# A nanobody against a Vibrio excisionase

The target is an excisionase from the Vibrio harveyi group, possibly a single domain of it: MLIPIEEWQKTEFDPPLTRRQLLTIASSGQISPLPVKVCGKWRVQHNAKYVGRLAANDDSLDPELQRLLS

The starting binder is a 124-residue nanobody (VHH): QVQLVESVGGLVQPGDSLRLSCAASGPTSSIGSMAWFRQVPGKEREFVSHINRFLDIYYADSVEGRFTISRDSAKRTVYLQMNTLAPEDTAAYYCAASPLLFGRIYEEDIYASWGQGTLVTVSS

On the target, the site takes in a loop running through Phe13, Asp14, Pro15 and Leu17, the helical residues Gln21 and Ile25, a loop around Tyr50, and leucines near the C-terminus. The nanobody meets it mainly with CDR3, with CDR2 alongside. Numbering is sequential along each chain, with no antibody scheme applied. All structures here are modeled, so every effect on binding is a prediction rather than a measurement.

## CDR3 along the target's Asp14 loop

The first variant, p.Tyr106Leu in CDR3, is predicted to impair binding severely. The binder's Tyr106 lies against target Asp14 and Pro15, and with leucine there the complex cannot be placed reliably. Aromatic rings stack well on proline, so a branched aliphatic side chain is probably a poor substitute.

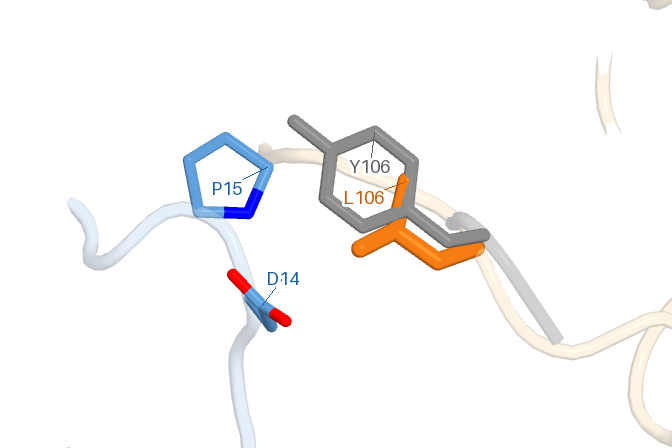
The p.Tyr106Leu variant is laid onto the earlier pose near Asp14 and Pro15, with the old side chain gray, the new one orange and target residues blue. Here and below, any dashes link polar atoms that lie close in one sampled model; the text follows the consensus of the predictions, so the two can differ.

Combining p.Tyr58Gln in CDR2 with p.Arg104Lys and p.Tyr106Gly ranks far lower than the starting design. Both binder tyrosines pack on target Pro15, while Arg104 rests on target Phe13 and hydrogen-bonds to the backbone of Thr11. The variant removes both rings and the guanidinium group and has no dependable pose, but the blame cannot be divided.

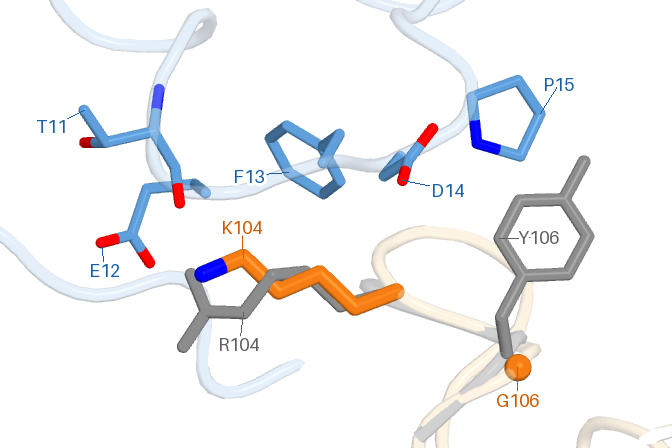
Edits p.Arg104Lys and p.Tyr106Gly are laid onto the earlier pose beside target residues Thr11 to Pro15.

The calculation strongly disfavors p.Gly103Asn. The binder's Gly103, like Ile105, makes a main-chain hydrogen bond with the backbone of target Asp14. No convincing complex emerges with asparagine, which suggests that this close approach leaves little room for a side chain or needs glycine's backbone freedom.

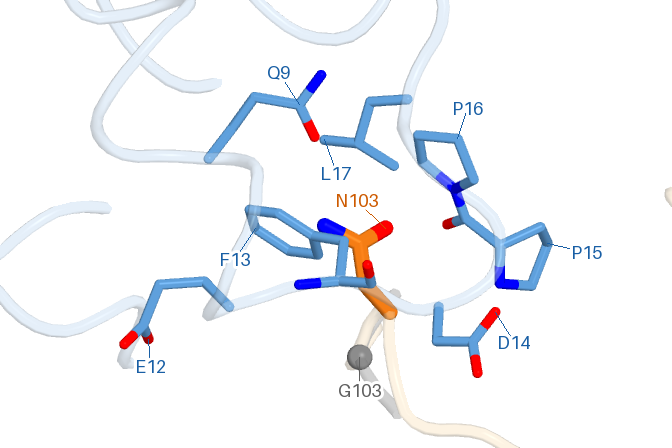
The p.Gly103Asn variant is laid onto the earlier pose near target Phe13, Asp14 and Pro15.

## The surface between Phe13 and Tyr50

With p.Phe102Asn, the design ranks far lower. The binder's Phe102, in CDR3, nestles among target Phe13, Leu17, Gln21, Ile25 and Tyr50, a mostly hydrophobic pocket. A short amide would leave much of that surface uncovered, which may be why the binding mode becomes uncertain.

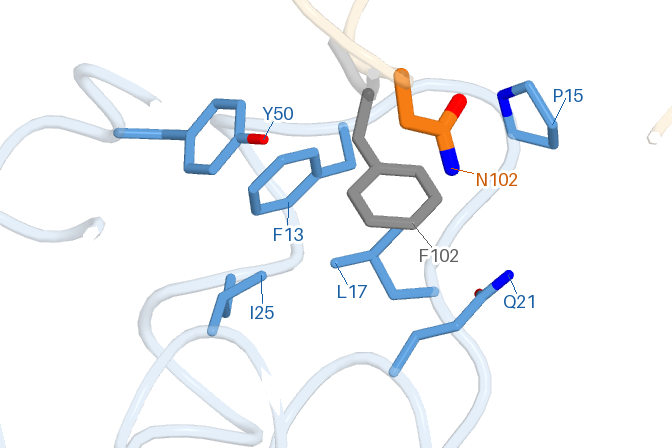
The p.Phe102Asn variant is laid onto the earlier pose among target Phe13, Leu17, Gln21, Ile25 and Tyr50.

A large loss of binding is also predicted for p.Phe102Ser. Serine is smaller still and can hardly span the gap from target Phe13 to Tyr50 as the ring does. Again the model fails to settle on an arrangement.

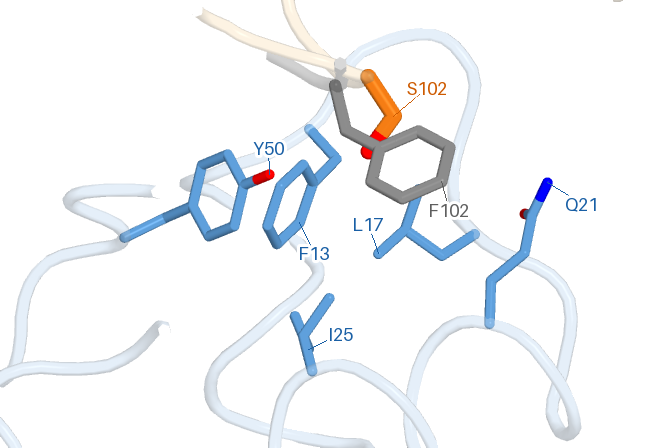
The p.Phe102Ser variant is laid onto the earlier pose among target Phe13, Leu17, Gln21, Ile25 and Tyr50.

The variant carrying p.Ser30Arg, p.Phe54Ser and p.Phe102Lys is heavily disfavored by the calculation. Ser30 in CDR1 only grazes target Ala55, but Phe54 in CDR2 covers target Leu65 and Leu68. Losing that ring while putting a charge into the hydrophobic pocket could explain the unresolved pose, though the edits are not separated.

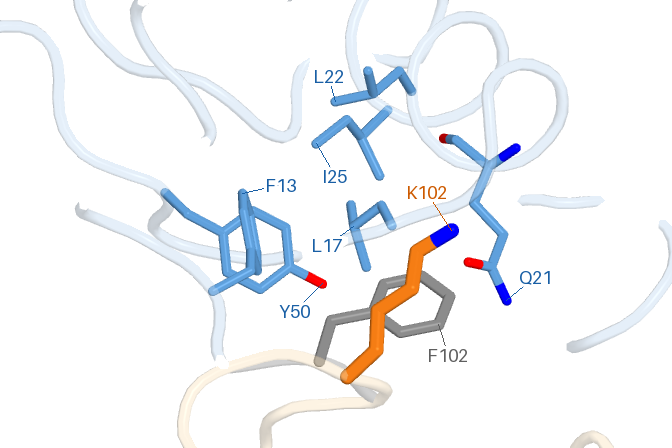
Edit p.Phe102Lys is laid onto the earlier pose near target Phe13, Leu17, Ile25 and Tyr50.

Together, p.Tyr58Ile, p.Phe102Leu and p.Arg104Leu rank far below the starting design. All the replacements are hydrophobic, yet no reliable complex forms. The rings facing target Pro15 and the pocket are gone, and leucine's side chain cannot hydrogen-bond to target Thr11, so general greasiness seems not to be enough.

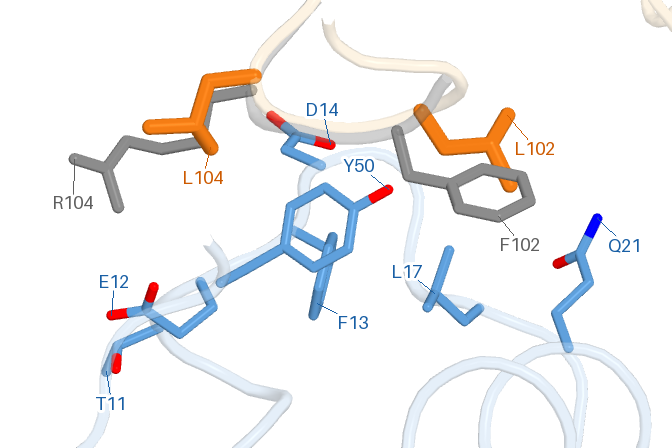
Edits p.Phe102Leu and p.Arg104Leu are laid onto the earlier pose near target Thr11, Phe13, Leu17 and Tyr50.

On its own, p.Leu100Arg in CDR3 is predicted to impair binding greatly. The binder's Leu100 leans on target Tyr50, and with arginine the pose is in doubt. A long cationic side chain may suit that ring's surroundings poorly, especially with the target's Arg53 nearby.

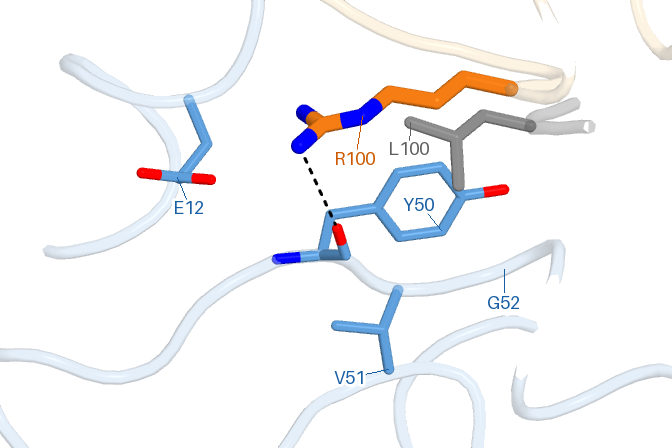
Edit p.Leu100Arg is shown with target Glu12, Tyr50, Val51 and Gly52.

The set p.Arg53Lys, p.Leu100Asp and p.Phe102Tyr ranks lower, though less drastically. The complex holds in a shifted pose. Tyr102 keeps the pocket contacts of phenylalanine, and Asp100 stays on target Tyr50 while forming a salt bridge with the target's Arg53. In CDR2, the binder's own Arg53 lies on target Leu68 and Leu69, whereas lysine finds no lasting partner. The salt bridge evidently does not offset the costs, which could lie in any of these edits.

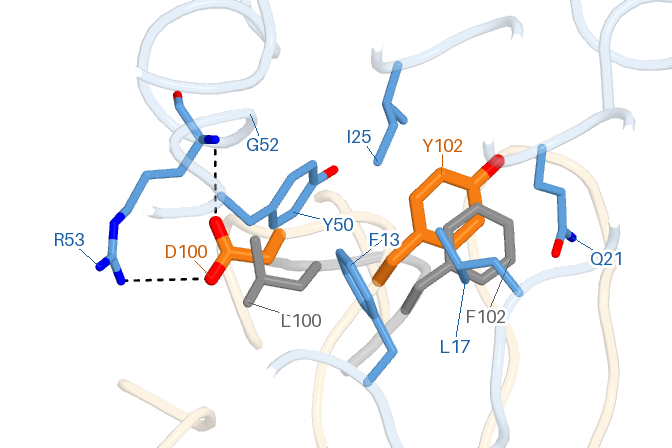
Edits p.Phe102Tyr and p.Leu100Asp are shown with target Phe13, Leu17, Ile25, Tyr50 and Arg53.

## The target's C-terminal segment

The combination of p.Ser30Tyr, p.Arg53Tyr and p.Leu101Phe is predicted to improve binding. In CDR1, Tyr30 packs against target Leu54, where serine only brushed Ala55. In CDR3, Leu101 scarcely reached target Tyr50, but Phe101 settles on target Leu65. The binder's Tyr53 gives up arginine's leucine contacts and makes no consistent new ones. Extra aromatic cover for the target's leucines is a plausible source of the gain, although no single edit can be credited. All three are carried forward in what is now the best design so far.

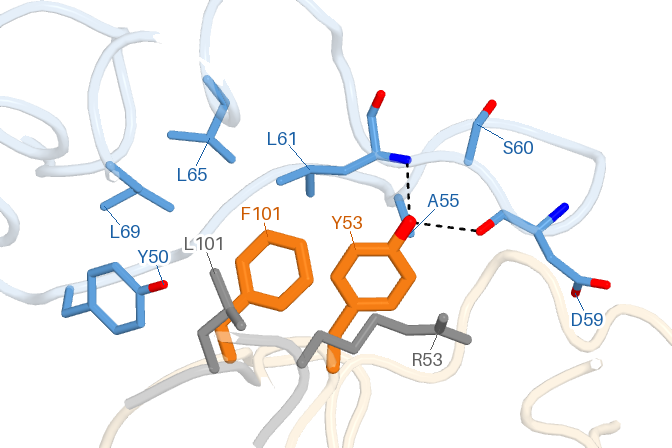
Edits p.Arg53Tyr and p.Leu101Phe are shown with target Tyr50, Leu61, Leu65 and Leu69.

## Around Tyr50 and Pro15

Against this new background, p.Phe102Thr ranks far lower. Threonine has a methyl group but is much too short to replace a ring that reaches target Phe13, Ile25 and Tyr50. The pose becomes unreliable, so the added aromatics apparently cannot stand in for this one.

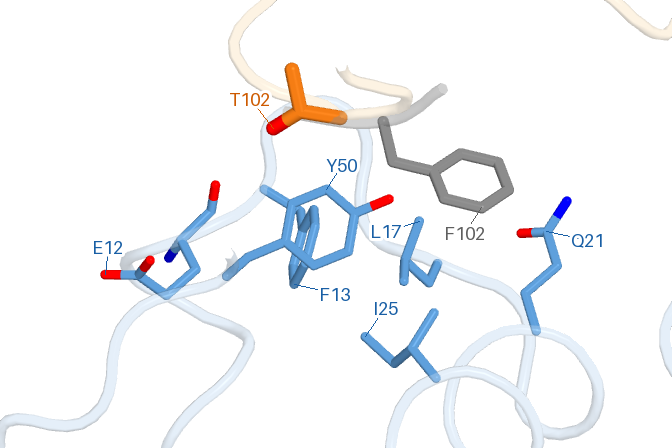
The p.Phe102Thr variant is laid onto the earlier pose among target Phe13, Leu17, Gln21, Ile25 and Tyr50.

Introduced into the best design so far, p.Leu100Arg is again strongly disfavored by the calculation. This time a pose is obtained: Arg100 hydrogen-bonds to the backbone of target Tyr50 in place of leucine's packing, and the binder's Tyr30 picks up target Ala56. These gains do not explain the drop. Perhaps an exposed hydrogen bond is poor compensation for a snug nonpolar contact.

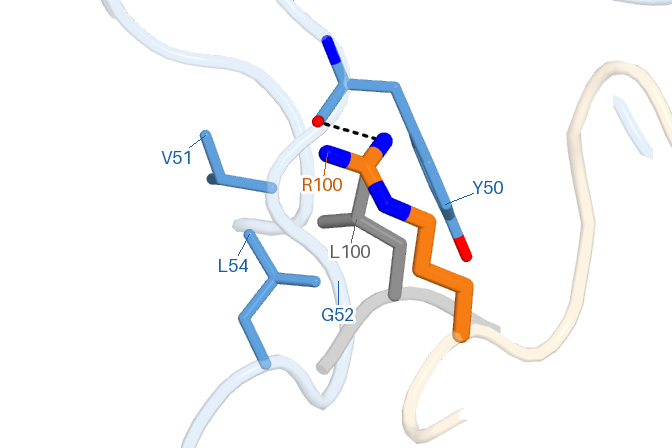
Edit p.Leu100Arg is shown with target Tyr50, Val51, Gly52 and Leu54.

A variant with p.Asp56Glu, p.Tyr58Lys and p.Arg104Thr is predicted to impair binding sharply. Asp56 in CDR2 makes only glancing contact with target Gln21. Tyr58 covers target Pro15, and Arg104 now lies along target Glu12, Phe13 and Asp14 while still bonding to the Thr11 backbone. Threonine lacks that reach and lysine lacks a ring, so either could account for the ill-defined complex.

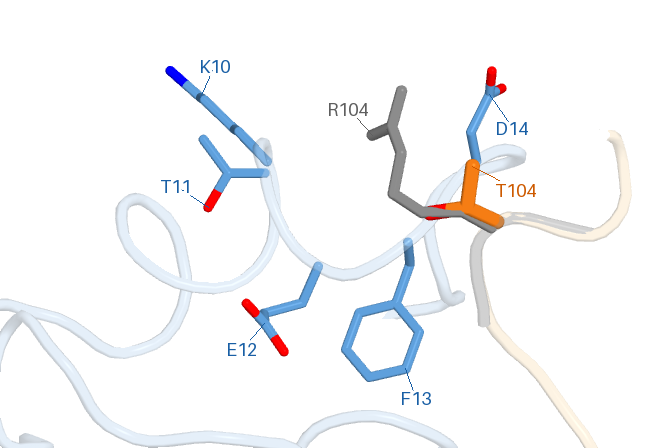
Edit p.Arg104Thr is laid onto the earlier pose beside target residues Lys10 to Asp14.

The single edit p.Gly103Arg ranks far lower than the best design so far. As with asparagine, no trustworthy pose remains. Two quite different side chains giving the same result supports the idea that backbone pairing with target Asp14 calls for glycine.

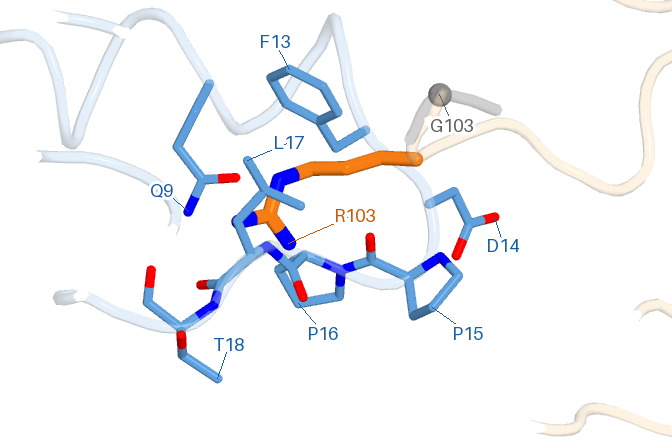
The p.Gly103Arg variant is laid onto the earlier pose near target Phe13, Asp14, Pro15 and Leu17.

For p.Tyr58Leu, the prediction is a steep decline in binding. This variant isolates a position previously changed only in combination. The binder's Tyr58 packs on target Pro15, and with leucine the docking becomes uncertain. As at position 106, the proline seems to prefer an aromatic face.

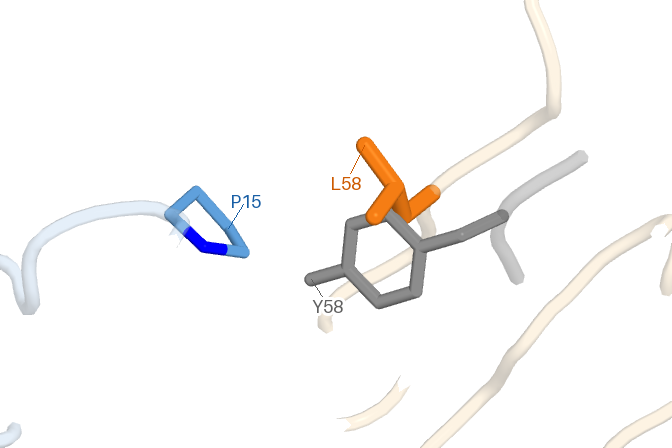
Edit p.Tyr58Leu is shown with target Pro15.

Taken together, p.Asp56Ser, p.Leu100Phe and p.Arg104Val are strongly disfavored by the calculation. Serine alters a marginal contact with target Gln21, phenylalanine adds bulk against target Tyr50, and valine cannot make arginine's bond to the Thr11 backbone. Without a credible pose the effects cannot be untangled, though every variant lacking Arg104 has fared badly.

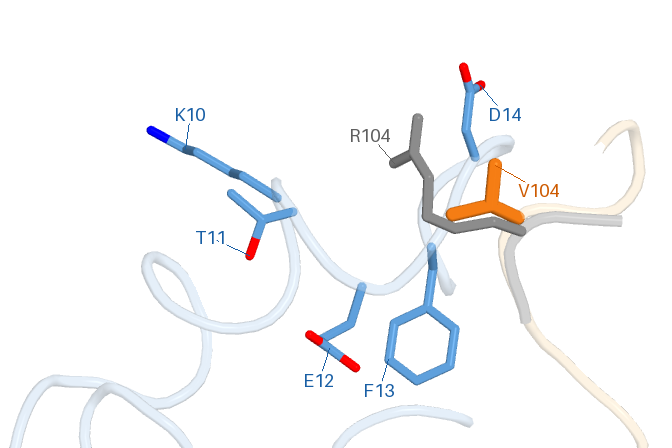
Edit p.Arg104Val is shown with target residues Lys10 to Asp14.

## Beside Leu54 and Gln21

The edit p.Tyr30Phe is predicted to improve binding and is kept in the best design so far. Chemically it removes only a hydroxyl from the CDR1 ring. The binder's Tyr30 packs on target Leu54, while Phe30 has no persistent target contact in this model, so the contacts do not account for the gain.

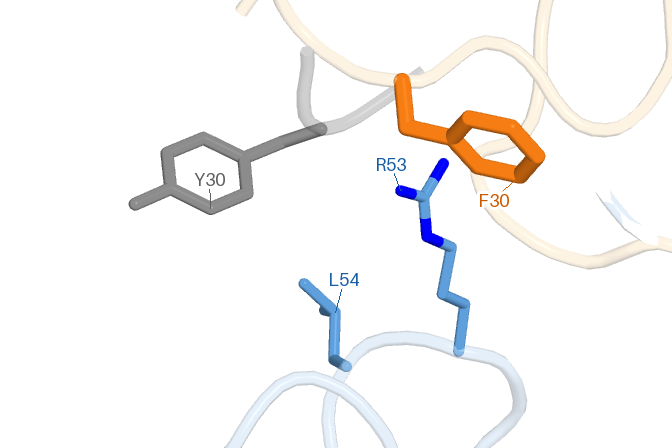
Edit p.Tyr30Phe is shown with target Arg53 and Leu54.

Adding p.Asp56Asn ranks higher again, and this edit too is carried forward. In the preceding model the binder's Asp56 hydrogen-bonds to target Gln21, whereas Asn56 merely skims it. Losing a hydrogen bond does not explain an improvement. One possibility is that a neutral amide costs less than a carboxylate to shield from water at the edge of the interface.

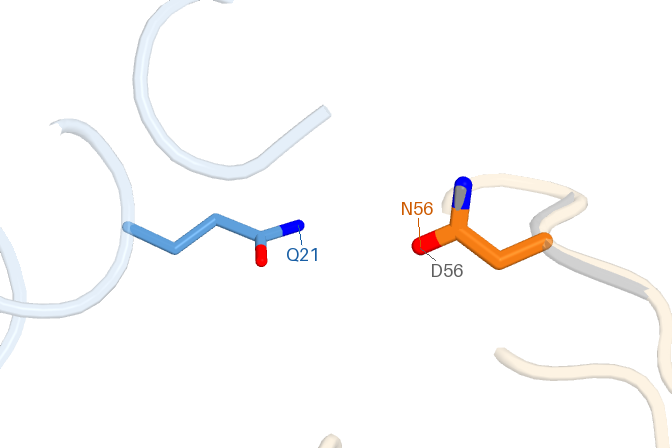
Edit p.Asp56Asn is shown beside target Gln21, with the old binder laid onto the new pose.

On that background, p.Phe102Leu is predicted to impair binding severely. The binder's Phe102 now touches target Leu69 as well as Phe13, Leu17, Gln21, Ile25 and Tyr50. Leucine, tested alone here, preserves hydrophobicity but yields no secure pose. The pocket therefore appears to need a ring's size and flat shape.

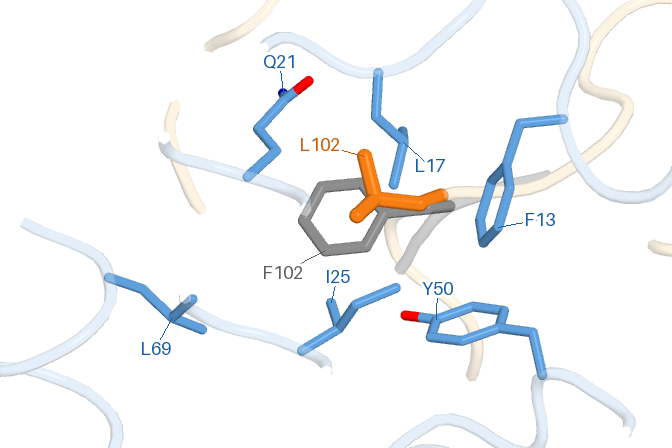
Edit p.Phe102Leu is shown with target Phe13, Leu17, Gln21, Ile25, Tyr50 and Leu69.

## The complex as a whole

The best design overall carries p.Ser30Phe, p.Arg53Tyr, p.Asp56Asn and p.Leu101Phe: QVQLVESVGGLVQPGDSLRLSCAASGPTSFIGSMAWFRQVPGKEREFVSHINYFLNIYYADSVEGRFTISRDSAKRTVYLQMNTLAPEDTAAYYCAASPLFFGRIYEEDIYASWGQGTLVTVSS

It ranks far higher than the starting design, and its interface is predicted with confidence. The original contacts along the target's Asp14 loop persist. The binder's Phe54 now lies on target Leu61, Gln66, Leu69 and Ser70, and Phe101 on target Arg53, Leu61 and Leu69. In this model Phe30 also meets the target's Arg53.

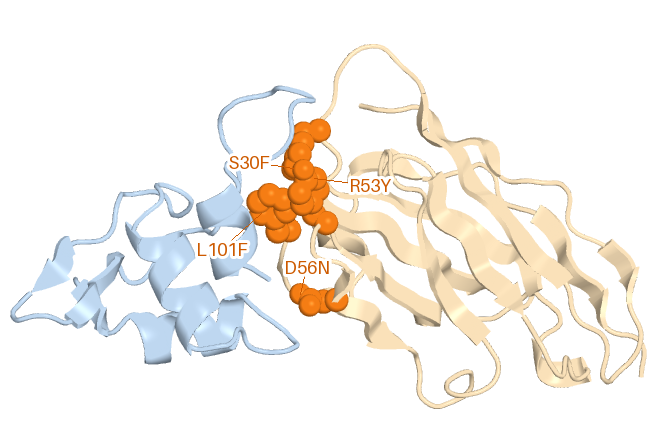
The whole final complex is shown with the target pale blue, the binder pale orange and the side chains that differ from the start as orange spheres.

## What this target wants from a binder

The predictions favor an aromatic ring at binder position 102, filling the pocket between target Phe13 and Tyr50. Phenylalanine does best, and tyrosine keeps the contacts but appears only in a lower-ranked combination. They also favor Gly103 for backbone pairing with target Asp14, which Ile105 continues, along with Tyr58 and Tyr106 against target Pro15 and Leu100 against target Tyr50. Arg104, reaching the target's Thr11 backbone, looks worth keeping, although it is never changed alone.

The room for predicted improvement lies around this core, with phenylalanine at binder position 30 and neutral asparagine at 56. Phe101 against the target's C-terminal leucines and Tyr53 are favored as part of a group, and Phe54 helps cover the same leucine-rich surface.

The calculations argue against small, charged or aliphatic residues at binder position 102, side chains at 103, leucine in place of either tyrosine on Pro15, and arginine at 100. A new hydrogen bond or salt bridge is not in itself a sign of better predicted binding here, and the favored designs preserve the ring packing and backbone fit.